Scientist: The target is the VWFC domain of the Drosophila melanogaster dorsal-ventral patterning protein Sog.

Target sequence: RGCRLGEQFHPAGASWHPFLPPNGFDTCTTCSCDPLTLEIRCPRLVCPPLQCSEKLAYRPDKKACCKICP

Starting minibinder: SLSPEERRRAREEWIEEVTPMVVRKLKRHGLELTEEEIREVAKIYVIYPGGGAIDGSYEFSSLSPEEREEWEKSSDEILYFAKQALKARAARQ

Colleague: All structures and binding outcomes here are computational predictions, and none has been measured.

Scientist: If the binder takes P4A/K27E/E77H, what happens to binding?

Colleague: Predicted binding increases, and this variant becomes the parent for further substitutions. In helix 4, E77 lies against target L20, while H77 also reaches P21. An uncharged ring may suit that nonpolar loop better than a carboxylate. In helix 1, position 4 still grazes target E39 and position 27 still has no steady contact, but no single substitution can be given the credit.

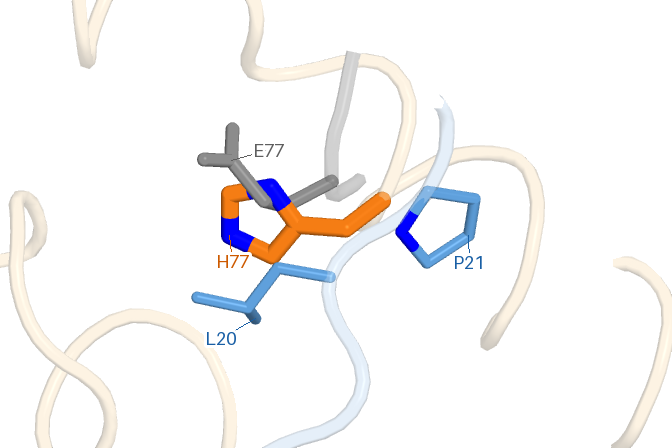
E77H beside target L20 and P21, with the old side chain gray, the new one orange and target residues blue. Only one of the repeated predictions is pictured each time, with dashes for its possible hydrogen bonds; a bond that most other predictions lack is treated as absent in the text.

Scientist: What is the net effect of G52N?

Colleague: A net loss in predicted binding, so the parent stays. This loop glycine has no steady target contact, and asparagine only brushes target N23. The binder shifts, bringing its I54 against target D26 and R44. Glycine may allow a loop shape that asparagine disturbs.

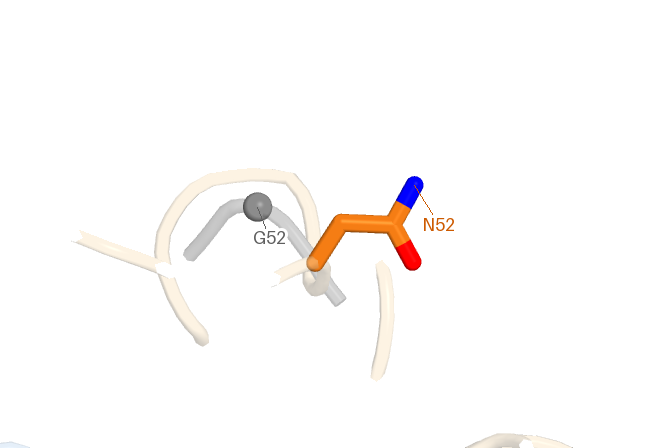
G52N, with the old binder laid onto the new pose and no target residue near enough to draw.

Scientist: What verdict would you give V23I/K43E/A85I?

Colleague: Unfavourable; modelled binding goes down. K43 in helix 2 rests on target L5, which E43 hardly reaches. The pose moves, and binder E40 trades its hydrogen bond to the target G6 backbone for a salt bridge with R4. Position 23 still lacks steady contact and 85 still grazes target E7, so I suspect the charge reversal, though it isn't isolated.

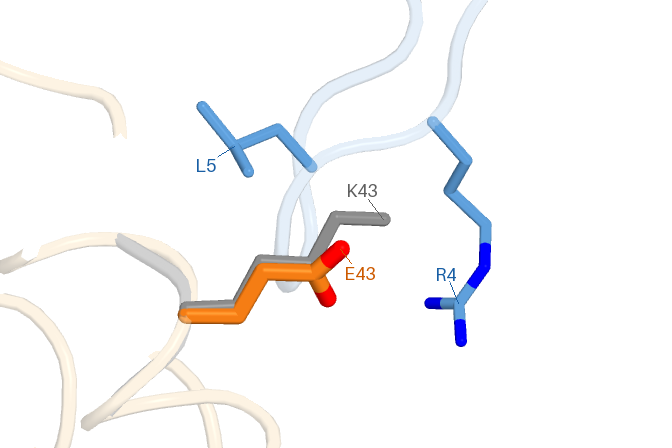
K43E with target R4 and L5.

Scientist: Does A4K favour or disfavour binding?

Colleague: It is predicted to disfavour binding. In helix 1, alanine skims target E39, whereas lysine settles against T37. Elsewhere, binder D55 gains a backbone hydrogen bond with target C42, but binder H77 leaves target L20 and P21. That loss may outweigh the gains.

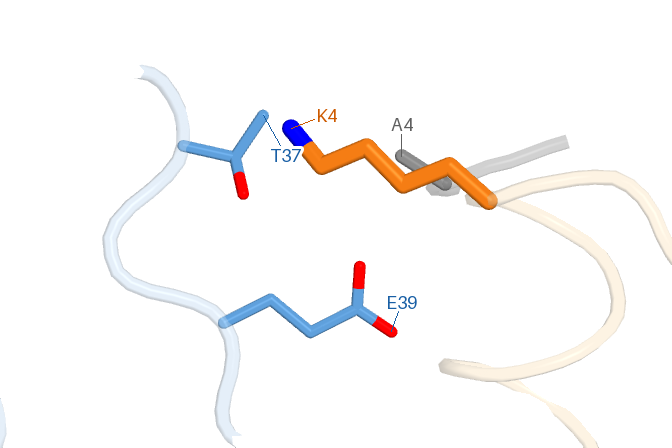
A4K with target T37 and E39.

Scientist: Tell me whether Y58K/E59P/W71F affects binding.

Colleague: It doesn't appear to in the predictions, and the parent is kept. The binder's loop residues Y58 and E59 only brush target R44, and their replacements make no steady contact. Neither does position 71 in helix 3, before or after. Although the pose shifts and binder H77 loses target P21, these positions seem peripheral.

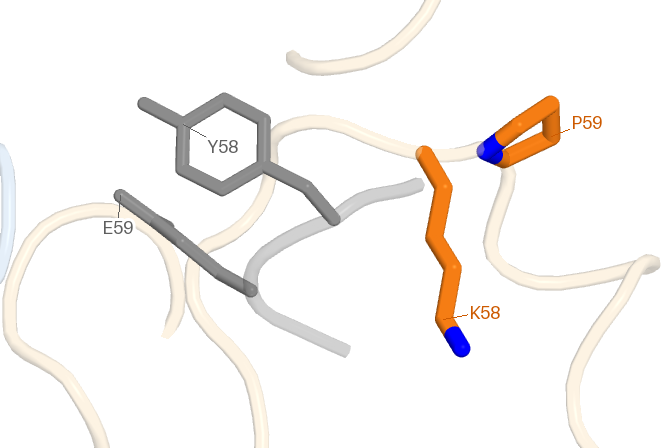
Y58K/E59P, with the old binder overlaid on the new pose and no target residue close enough to show.

Scientist: Is binding diminished in E40L/S74H/D76Y?

Colleague: Yes, computed binding is diminished. E40 in helix 2 hydrogen-bonds to the target G6 backbone. Leucine touches G6, but its side chain cannot make that bond, a plausible cost. In the shifted pose, binder position 74 grazes target N23 instead of P22, and position 76 goes from skimming target P21 to resting on P22. Binder R7 also loses its salt bridge with target E39, so the cause may be shared.

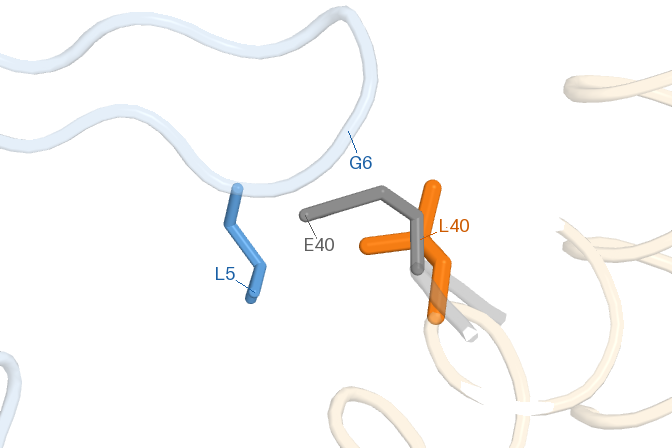
E40L with target L5 and G6.

Scientist: What happens to binding with Y48L/G52N?

Colleague: Predicted binding decreases sharply, and the binder cannot be placed reliably. In the parent, loop residue Y48 nestles among target L5, P18, L20, C31 and C42 and hydrogen-bonds to W16. Leucine lacks both its broad ring and its hydroxyl. G52N is already unfavourable alone, so both substitutions may contribute.

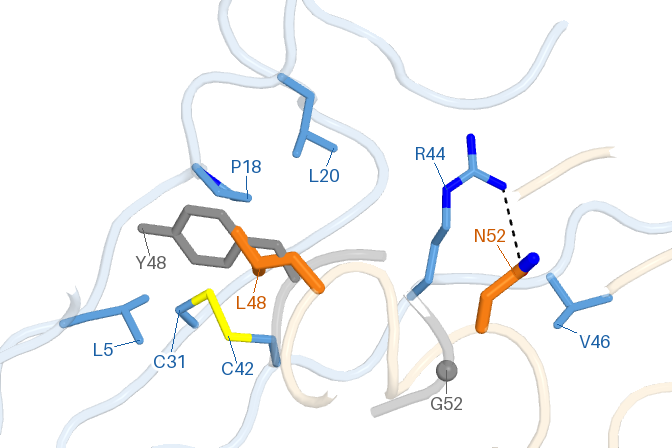
Y48L/G52N with target L5, P18, L20, C31, C42, R44 and V46.

Scientist: And the net effect of Y48L/F81Y?

Colleague: A net loss in modelled binding. L48 keeps target P18, L20 and C42 but gives up L5, C31 and the bond to W16. As the pose shifts, binder K43 and I47 also come off target L5. In helix 4, F81 only grazes target F19, while Y81 hydrogen-bonds to its backbone. I infer that this bond cannot make up for a poorly filled site at 48.

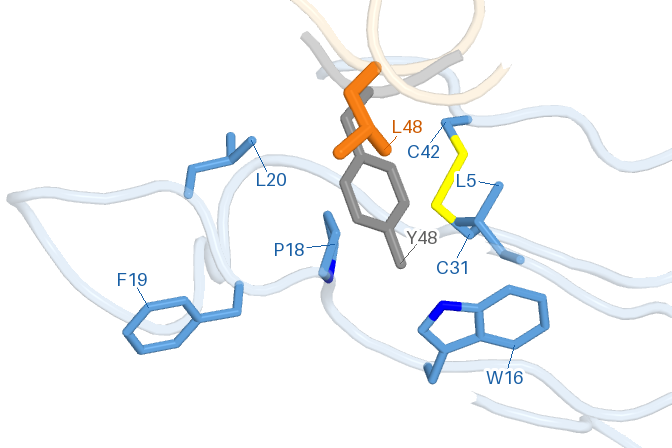
Y48L with target L5, W16, P18, F19, L20, C31 and C42.

Scientist: What is your verdict on K43R?

Colleague: Favourable; predicted binding goes up, and this is the new parent. Lysine lies against target L5, whereas arginine hydrogen-bonds to the backbone of target R4. Its longer side chain, tipped with hydrogen-bond donors, probably reaches the carbonyl more easily. Binder F81 also settles onto target L20, while binder H77 loses target P21.

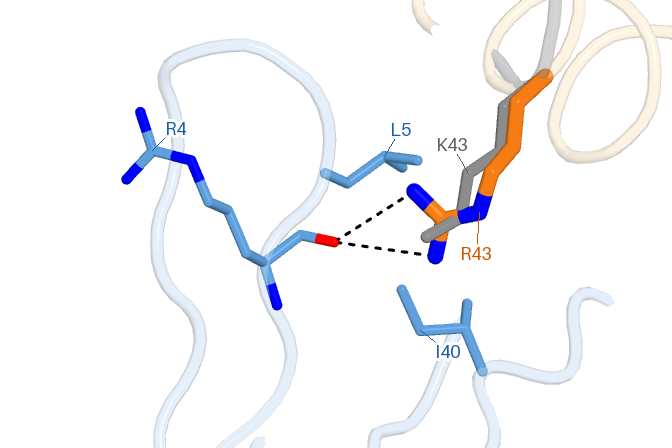
K43R with target R4, L5 and I40.

Scientist: Comment on whether A88H favours binding.

Colleague: It disfavours binding in the model. A88 in helix 4 sits against target E7. Histidine keeps that contact and adds a hydrogen bond to it, and binder R8 gains a salt bridge with target E39. These contacts don't explain the decline.

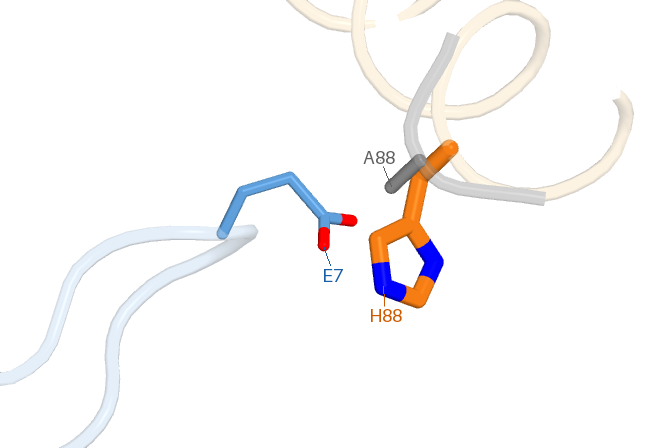
A88H with target E7.

Scientist: Does I47M/H77I/Y80G affect binding?

Colleague: It seems to: predicted binding weakens. In helix 2, M47 keeps isoleucine's contact with target L5 and adds I40. In helix 4, I77 meets target L20 as histidine does. But Y80 covers target F19 and P21, while glycine scarcely reaches P21. Losing that ring is the likeliest cause, and glycine can also destabilise a helix, though the substitutions aren't separated.

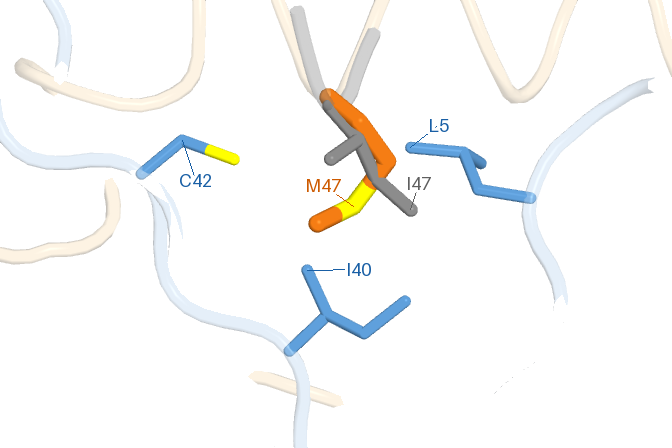
I47M with target L5, I40 and C42.

Scientist: Is binding diminished in R43D/F81L/Q84A?

Colleague: Yes, it is predicted to be greatly diminished, with no dependable pose to inspect. In the parent, R43 bonds to the target R4 backbone, F81 rests on target L20, and Q84 brushes target E7. Aspartate is short, negative and unable to donate arginine's hydrogen bond. That fits the earlier decline with glutamate at 43, although both acids come with other substitutions.

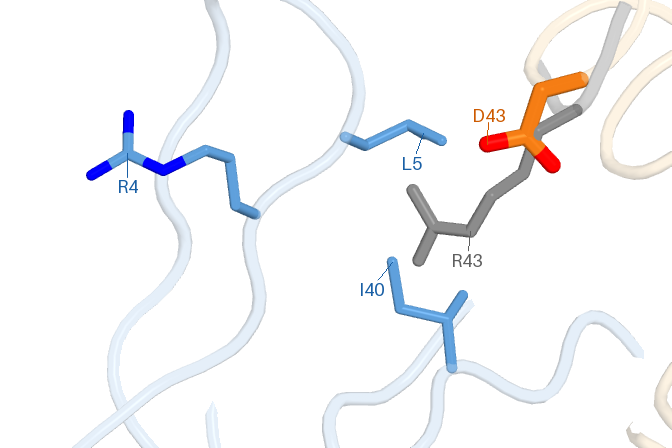
R43D with target R4, L5 and I40.

Scientist: Suppose the parent takes R7W/Y80F. What happens?

Colleague: Computed binding stays about level, so the parent stands. R7 in helix 1 forms a salt bridge with target E39 but lies against the like-charged R41. Tryptophan touches both without a charge, while binder R8 and R11 gain salt bridges to E39, perhaps compensating. F80 keeps tyrosine's contacts with target F19 and P21, suggesting that the ring matters more than the hydroxyl there.

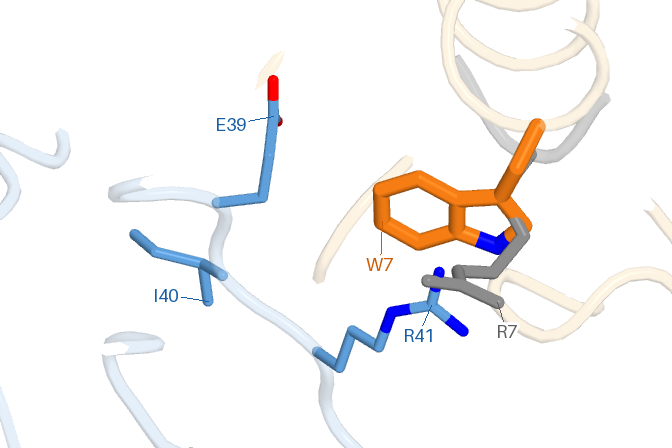
R7W with target E39, I40 and R41.

Scientist: What is the net effect of F81Y/A85I?

Colleague: A net gain in predicted binding, and both substitutions are kept. F81 rests on target L20, whereas Y81 can use its hydroxyl to bond to the F19 backbone. Binder H77 regains target P21, though binder I44 loses target G6. Position 85 only grazes target E7 either way, so tyrosine is the likelier contributor, without being isolated. The same bond appears in Y48L/F81Y, but here Y48 is intact.

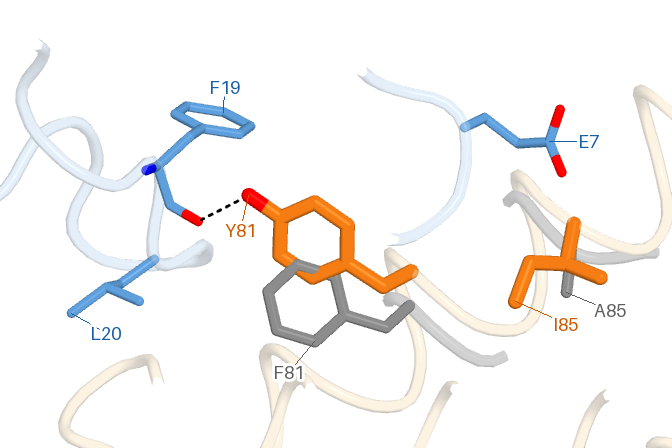
F81Y/A85I with target E7, F19 and L20.

Scientist: Which design is best overall?

Colleague: That variant, which carries P4A/K27E/K43R/E77H/F81Y/A85I. Its predicted binding is far better than the starting design's, with moderate confidence in the modelled interface.

Final sequence: SLSAEERRRAREEWIEEVTPMVVRKLERHGLELTEEEIREVARIYVIYPGGGAIDGSYEFSSLSPEEREEWEKSSDHILYYAKQILKARAARQ

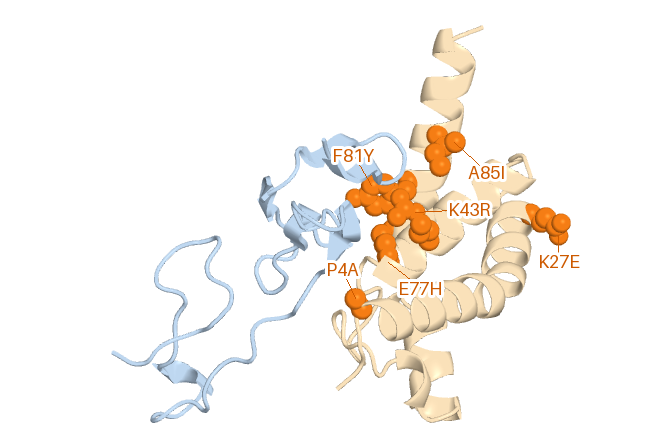
The whole final complex, with the target pale blue, the binder pale orange and side chains that differ from the start as orange spheres.

Scientist: So what does this target want from a binder?

Colleague: The predictions favour tyrosine at binder position 48, filling the hydrophobic site around target L5, P18 and L20 and bonding to W16. Nonpolar binder residues I44, I47 and P49 support it. They also favour side chains that hydrogen-bond to the target's backbone: E40 to target G6, R43 to target R4 and Y81 to target F19. Of these, only arginine's benefit is shown by a lone substitution.

Along the target's F19 to P21 loop, rings at binder positions 77 and 80 appear to fit well. In helix 1, R8 pairs with target E39 and R11 bonds to the target I40 backbone, while position 7 seems more tolerant.

The predictions favour keeping the binder's small A4, G52 and A88, where the larger replacements fare worse despite new contacts. With less certainty, because they come in combinations, they also argue against leucine at 40 or 48, an acid at 43 and glycine at 80.